The target is KaiB domain-containing protein, from Bacteria: MFQLRLYVAGQTQRSRDAMRDLSALLEATMAGRYSLVIVDVLKEPEQAREYDVFATPTLVKSNPPPVRKVVGNFRDPERVLAGLGMRP
The starting design is an antibody Fv, heavy chain then light chain, each numbered straight along its own sequence: VH: QVQLVQSGAEVKKPGSSVKVSCKASGGTFSNFAISWVRQAPGQGLEWMGGILPIDGTTNYAQKFQGRVTITADESTSTAYMELSSLRSEDTAVYYCARDLMIPISGFPLLVDALDIWGQGTTVTVSS VL: QSALTQPASVSASPGQSITISCTGTSSNIEDYDSVSWYQQHPGKAPKLLIFDVSKRASGVSHRFSGSKSGNTASLTISGLQAEDEADYYCASYDDNDELVFGTGTKVTVL
Every structure and every binding effect described here is computed, a prediction and not a measurement.

## Trial 1: heavy F107->Y

Q: Heavy F107 sits in CDR-H3, where its ring packs against the target's V8, Q11, M19 and I38. The change, F107->Y, keeps the ring and adds a hydroxyl. Answer with up, down, or flat: how does this mutant affect predicted binding?

A: Up. The mutant is predicted to bind better, so Y107 is carried forward into the running best. The new tyrosine still packs on M19 and I38, gives up V8 and Q11, and picks up D40, both by packing and through a hydrogen bond. The likely reason is that the added hydroxyl gives the ring a polar partner in D40, something phenylalanine cannot offer.

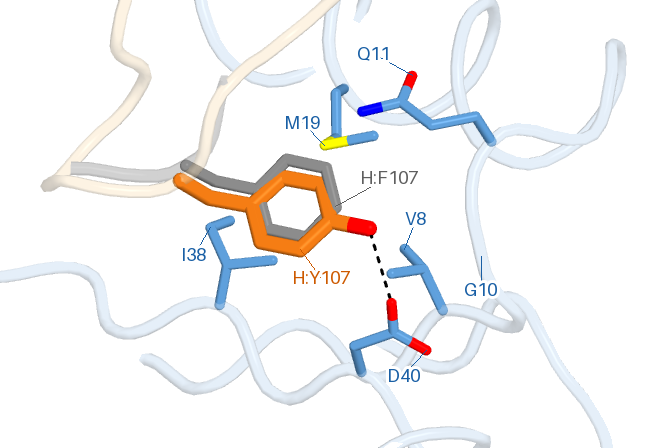
Heavy F107->Y in close-up, with the old side chain in gray, the new one in orange, and target residues V8, G10, Q11, M19, I38 and D40 in blue. The close-ups each come from a single predicted structure, whose polar contacts are dashed; a bond that most other predictions lack is treated as absent in the text.

## Trial 2: heavy L110->N with light Y93->S

Q: Two changes arrive together. Heavy L110, in CDR-H3, packs on the target's R16. Light Y93, in CDR-L3, makes a hydrogen bond to Q13 through its backbone. L110 becomes asparagine and Y93 becomes serine. Does the binder hold the target better, by prediction, with both?

A: No, far worse. The running best stays as it is. The model cannot place either new residue reliably, so there are no new contacts to read. Both changes swap a large side chain for a smaller polar one, and lost packing may be part of the problem. The pair was tried as a unit, though, so the blame cannot be divided here.

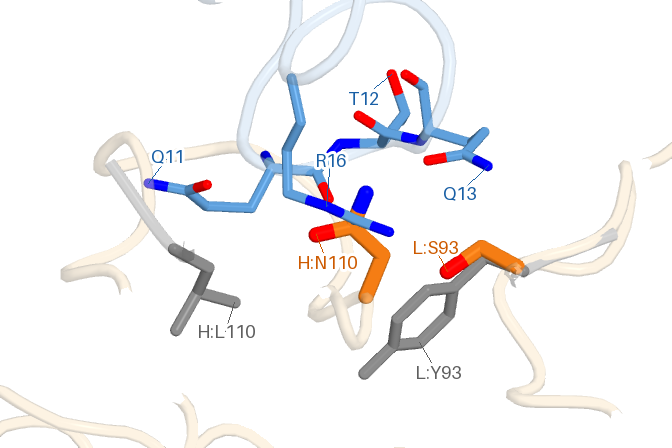
Heavy L110->N and light Y93->S laid onto the earlier design's pose, with target residues Q11, T12, Q13 and R16.

## Trial 3: light S34->Q

Q: Light S34, in CDR-L1, has only marginal contact with the target's Q13 and R20. The change to glutamine gives it a longer arm that is still polar and uncharged. Does S34->Q weaken predicted binding?

A: No, binding looks unaffected in the prediction, and the running best keeps S34. The contacts do move. Q34 hydrogen-bonds to D17 and packs on R20, while the backbones of heavy L110 and V111 gain hydrogen bonds to Q11 and R20. Against that, light D33 loses its backbone hydrogen bond to D17, along with its close approach to that like-charged residue. Perhaps the gains and losses roughly cancel.

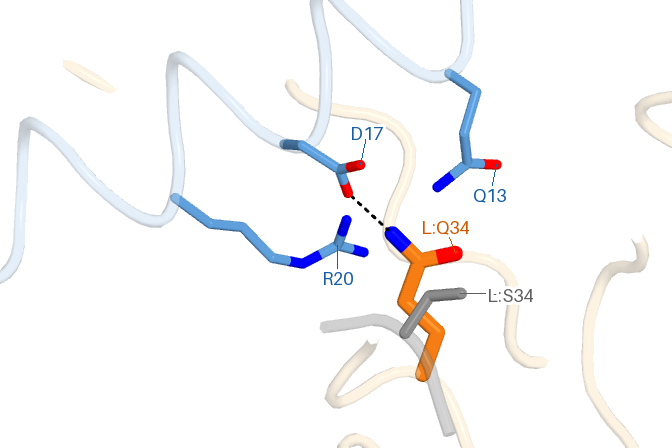
Light S34->Q in close-up, with target residues Q13, D17 and R20.

## Trial 4: heavy L109->W with light D33->N

Q: Another pair. Heavy L109, in CDR-H3, packs on the target's R16 and M19. Light D33, in CDR-L1, makes backbone hydrogen bonds to D17 and R20, yet its negative charge lies close to two target acids, D17 and D21. L109 becomes tryptophan, and D33 becomes asparagine, which is neutral and about the same size. Up, down, or flat?

A: Down, and by a large predicted margin. Neither change is kept. The model gives no trustworthy position for W109 or N33. One guess is that tryptophan is too bulky for the place leucine fills, but this trial cannot separate the two changes.

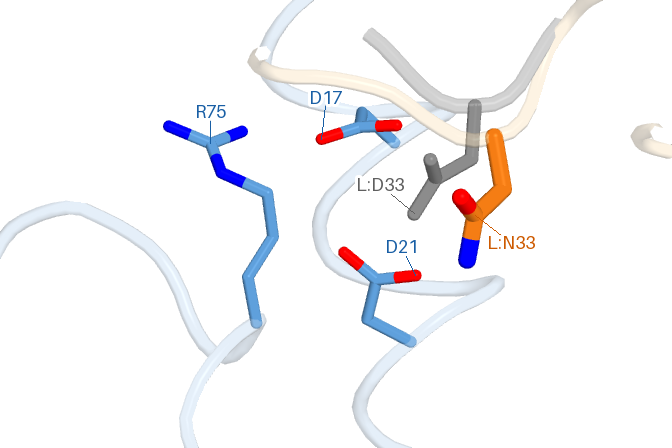
Light D33->N laid onto the earlier design's pose, with target residues D17, D21 and R75.

## Trial 5: heavy I104->F with heavy Y107->P

Q: Both changes fall in CDR-H3. Heavy I104 packs on the target's I38. Heavy Y107, gained in the first trial, packs on M19, I38 and D40 and hydrogen-bonds to D40. I104 becomes phenylalanine and Y107 becomes proline. Is the mutant predicted to bind better?

A: No, much worse, and the running best is unchanged. Once again the model settles on no dependable placement for the new residues. Proline has neither the aromatic ring nor the hydroxyl of tyrosine, so losing Y107's contacts is a plausible cause. What I104->F does by itself remains unknown.

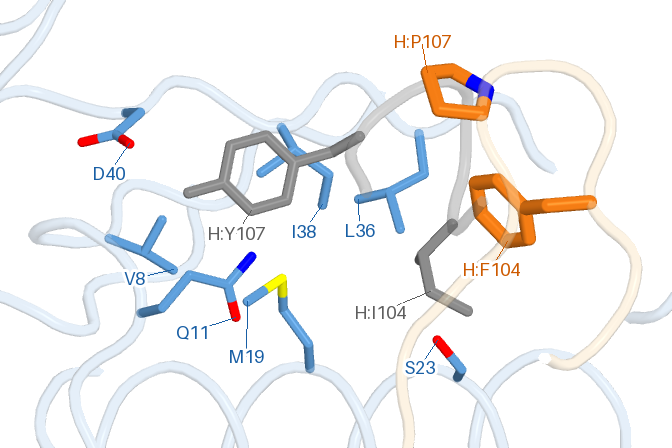
Heavy I104->F and heavy Y107->P laid onto the earlier design's pose, with target residues V8, Q11, M19, S23, L36, I38 and D40.

## Trial 6: light D33->A

Q: Light D33 returns, this time alone. It still makes its backbone hydrogen bonds to the target's D17 and R20, and still sits near the like charges of D17 and D21. Alanine removes the charge and most of the side chain. Does D33->A weaken binding, as predicted?

A: No, the prediction comes out about the same, and the running best keeps D33. A33 has little more than a glancing contact with D17. Elsewhere, heavy L110 gains a backbone hydrogen bond to R20, and light D97 loses its hydrogen bond to the backbone of Q13. Taking a negative charge away from two target acids may offset the contacts that go missing.

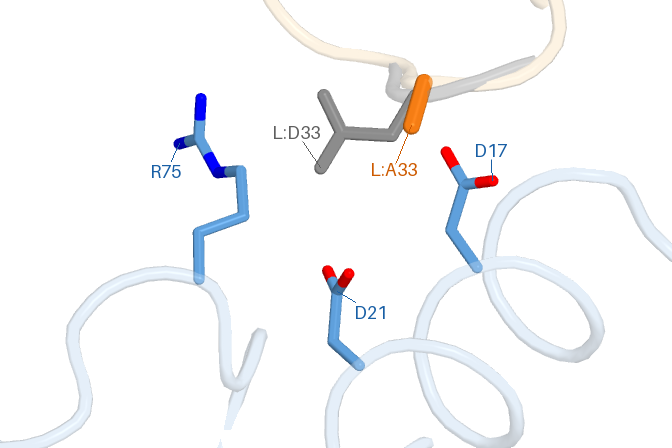
Light D33->A in close-up, with target residues D17, D21 and R75.

## Trial 7: heavy V111->T with light D52->W

Q: Heavy V111, in CDR-H3, just grazes the target's R20. Light D52, in CDR-L2, holds the same R20 in a salt bridge. V111 becomes threonine, and D52 becomes tryptophan, trading a charge for a large aromatic surface. Up, down, or flat?

A: Up. The pair is predicted to bind better, and both changes join the running best. T111 has no lasting contact with the target, while W52 packs on R20. Around them, heavy L110 gains a backbone hydrogen bond to Q11 but stops packing on R16, heavy D112 loses its salt bridge with R20, and light D33 packs on R20 but drops its backbone hydrogen bond to D17. A broad aromatic ring can lie well against an arginine, which may make up for the lost salt bridge. Still, the two changes share the credit, since neither was tried alone.

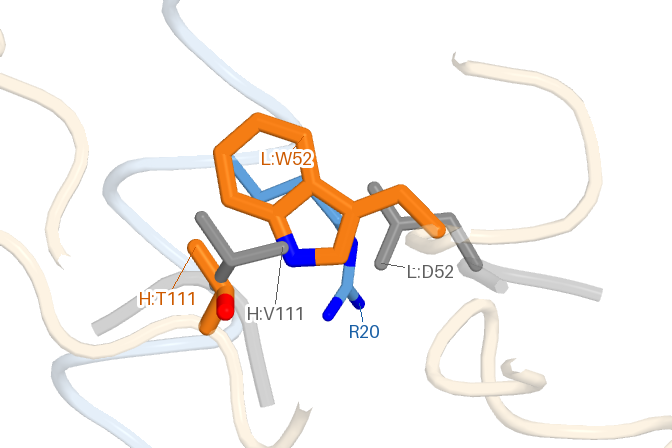
Heavy V111->T and light D52->W in close-up, with target residue R20.

## Trial 8: heavy L52->Q

Q: Heavy L52, in CDR-H2, has no lasting contact with the target. Glutamine is similar in size but polar. Does the binder bind the target better, by prediction, with L52->Q?

A: No, about the same, so L52 stays. Q52 does not settle against the target either, which fits a flat result. Some contacts shift at a distance: heavy Y107 adds packing on Q11 and light D33 forms a salt bridge with R75, while light Y32 stops packing on D17 and D33 stops packing on R20.

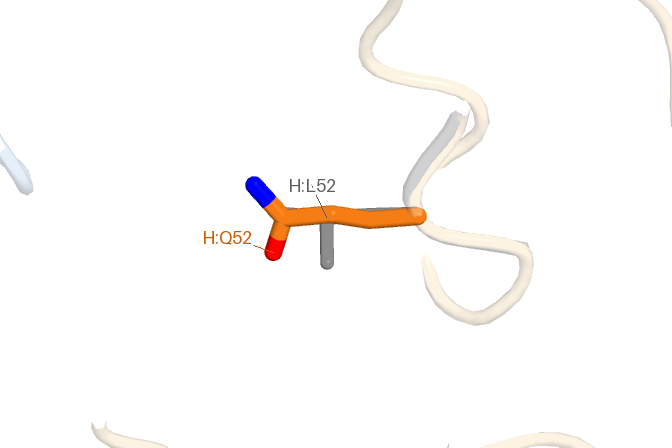
Heavy L52->Q in close-up, with the old binder laid onto the new pose and no target residue near enough to be drawn.

## Trial 9: heavy D112->S

Q: Heavy D112, in CDR-H3, packs on the target's R16 and forms a salt bridge with it. Serine is smaller and uncharged, so the salt bridge has to go. Does D112->S weaken predicted binding?

A: No, it strengthens it. The mutant is predicted to bind better, and S112 is carried forward. The serine keeps a hydrogen bond to R16. Elsewhere, heavy D55 forms a salt bridge with K43, light Y32 packs on R14, and light D33 has its backbone hydrogen bond to D17 again. These gains may outweigh the lost salt bridge, but the contacts alone do not settle why.

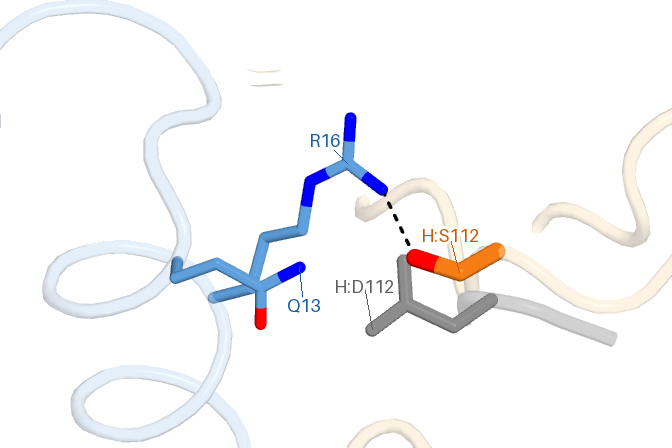
Heavy D112->S in close-up, with target residues Q13 and R16.

## Trial 10: light D97->R

Q: Light D97, in CDR-L3, packs on the target's T12, in a loop next to a helix that carries R14, R16 and R20. Arginine reverses the charge and adds length. Up, down, or flat?

A: Down, with a large predicted loss, and D97 stays in the running best. The model finds no convincing position for R97. A likely reason is charge: a positive side chain is a poor match for a part of the target already rich in arginine.

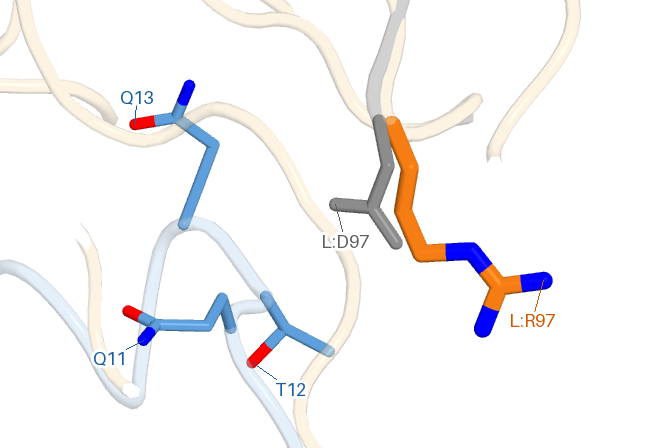
Light D97->R laid onto the earlier design's pose, with target residues Q11, T12 and Q13.

## Trial 11: light D97->K

Q: The position is the same, and so is the starting contact, D97 packing on T12. Lysine is also positive but differently shaped. Does the predicted binding get better with D97->K?

A: No, far worse, and the running best does not move. K97 cannot be placed with any assurance either. Two different positive side chains now give the same large predicted loss, which fits the idea that positive charge is unwelcome here.

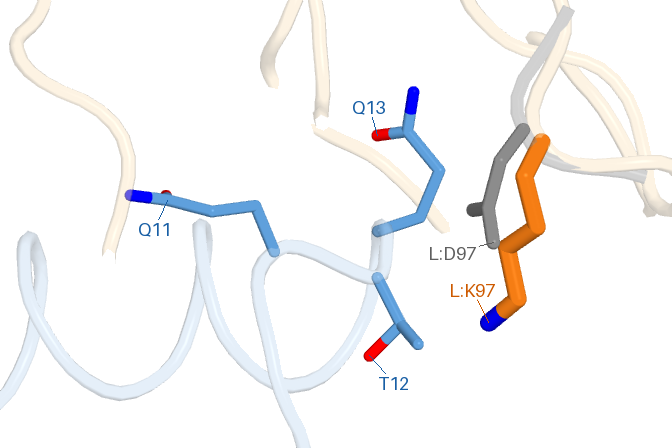
Light D97->K laid onto the earlier design's pose, with target residues Q11, T12 and Q13.

## Trial 12: light Y93->S

Q: This is half of the second trial's pair, now on its own. Light Y93 makes its backbone hydrogen bond to the target's Q13 and packs on Q13 and R16. Does Y93->S weaken predicted binding?

A: Yes, it does, and by a lot. Y93 is kept. S93 has no stable contact with the target, and the binder as a whole is modelled in a different pose. Serine lacks the large aromatic side chain that packs here, which is the probable cost. This change alone could account for the earlier pair's loss, though L110->N has still not been judged separately.

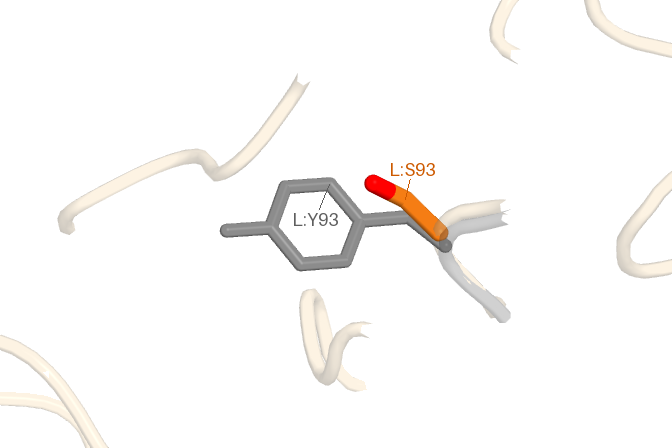
Light Y93->S in close-up, with the old binder laid onto the new pose and no target residue near enough to be drawn.

## Trial 13: heavy Y107->F

Q: Heavy Y107 now packs on the target's Q11, M19, I38 and D40 and hydrogen-bonds to D40. Going back to phenylalanine removes only the hydroxyl. Up, down, or flat?

A: Down. The mutant is predicted to bind worse, a plain loss and not a large one, so Y107 stays. F107 packs on the same four residues, but the hydrogen bond to D40 is gone. The likely reason mirrors the first trial: the hydroxyl matters in addition to the ring.

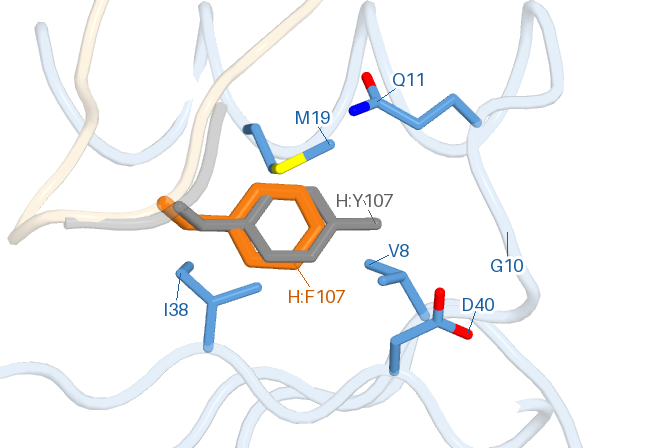
Heavy Y107->F in close-up, with target residues V8, G10, Q11, M19, I38 and D40.

## Trial 14: light D33->H

Q: In the running best, light D33 does more than it did when alanine was tried. It makes backbone hydrogen bonds to the target's D17 and R20, packs on R20, and forms salt bridges with R20 and R75, though D17's like charge is still close. Does the binder do better, by prediction, with D33->H?

A: No, far worse, and D33 is retained. H33 still packs on R20, but the pose shifts, and heavy D55 loses its salt bridge with K43. Histidine cannot supply the negative charge that pairs with the two arginines, which probably hurts.

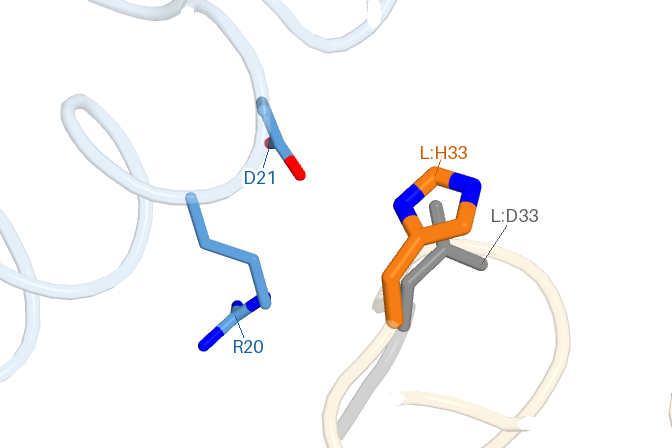
Light D33->H in close-up, with the old binder laid onto the new pose and target residues R20 and D21.

## Trial 15: heavy L52->Q with light D97->R

Q: Two changes already seen singly now come together. Heavy L52 has no settled contact with the target, and light D97 packs on T12. L52 becomes glutamine and D97 becomes arginine. Does the pair weaken predicted binding?

A: Yes, severely, and neither change is kept. The model has no secure placement for Q52 or R97. Since L52->Q was flat alone and D97->R was far worse alone, the reversed charge at position 97 is the likelier source of the loss.

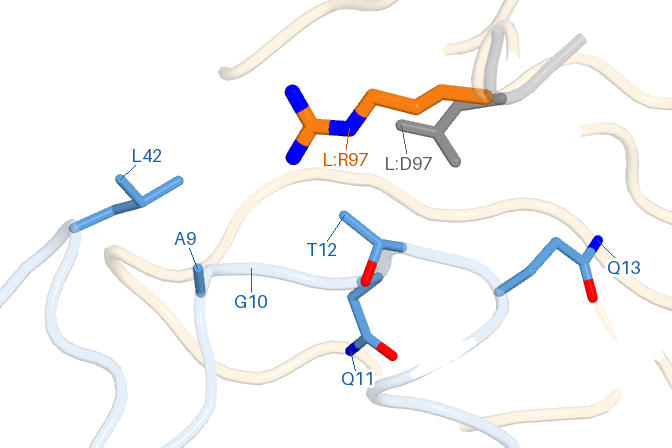
Light D97->R, from the mutant that also carries heavy L52->Q, laid onto the earlier design's pose with target residues A9, G10, Q11, T12, Q13 and L42.

## Trial 16: heavy L109->F

Q: Heavy L109 packs on the target's R16, M19 and R20. Phenylalanine is also hydrophobic, but it is larger and aromatic. Up, down, or flat?

A: Down, by a large predicted margin, so L109 stays. F109 packs on S15, R16 and M19 but no longer on R20, and heavy I104 loses its packing on S23 and I38. The bulkier ring probably fits less well than leucine and disturbs its neighbors.

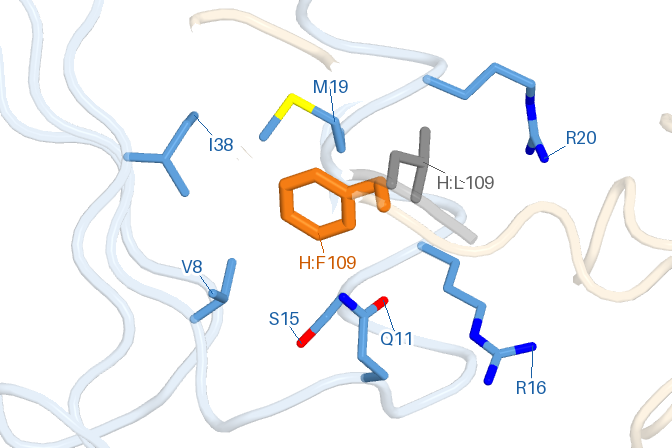
Heavy L109->F in close-up, with target residues V8, Q11, S15, R16, M19, R20 and I38.

## The best design

The overall best is the mutant from trial 9. It carries heavy F107->Y, V111->T and D112->S, plus light D52->W. It is predicted to bind far better than the start, though its modelled interface earns only moderate confidence.

The final sequence: VH: QVQLVQSGAEVKKPGSSVKVSCKASGGTFSNFAISWVRQAPGQGLEWMGGILPIDGTTNYAQKFQGRVTITADESTSTAYMELSSLRSEDTAVYYCARDLMIPISGYPLLTSALDIWGQGTTVTVSS VL: QSALTQPASVSASPGQSITISCTGTSSNIEDYDSVSWYQQHPGKAPKLLIFWVSKRASGVSHRFSGSKSGNTASLTISGLQAEDEADYYCASYDDNDELVFGTGTKVTVL

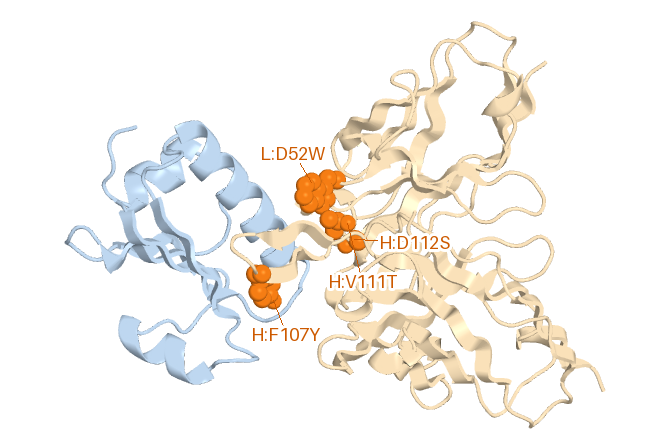
The whole final complex, with the target in pale blue, the binder in pale orange, and the side chains that differ from the start as orange spheres.

## What this target wants from a binder

The predictions favor a CDR-H3 that meets M19, I38 and D40 with an aromatic ring carrying a hydroxyl. Tyrosine at heavy 107 beats phenylalanine in both directions. Beside it, heavy 109 favors leucine. Phenylalanine is far worse, and tryptophan also fails, though only alongside another change. At heavy 112, a small polar serine is preferred to aspartate, even facing R16.

On the light chain, position 93 favors a large aromatic side chain near Q13 and R16, and serine is costly. Position 97 should not turn positive: arginine and lysine both bring large predicted losses near the target's arginines. Tryptophan at light 52 appears to suit R20, but it arrived with heavy V111->T, so that lesson is tentative.

Light 33 depends on its surroundings. Alanine was tolerated early, but once aspartate paired with R20 and R75, histidine was far worse, so keeping the acid is the safer choice. Light 34 and heavy 52 look forgiving, at least toward glutamine. Heavy 104 and 110 were changed only in pairs that failed, so their own preferences remain open.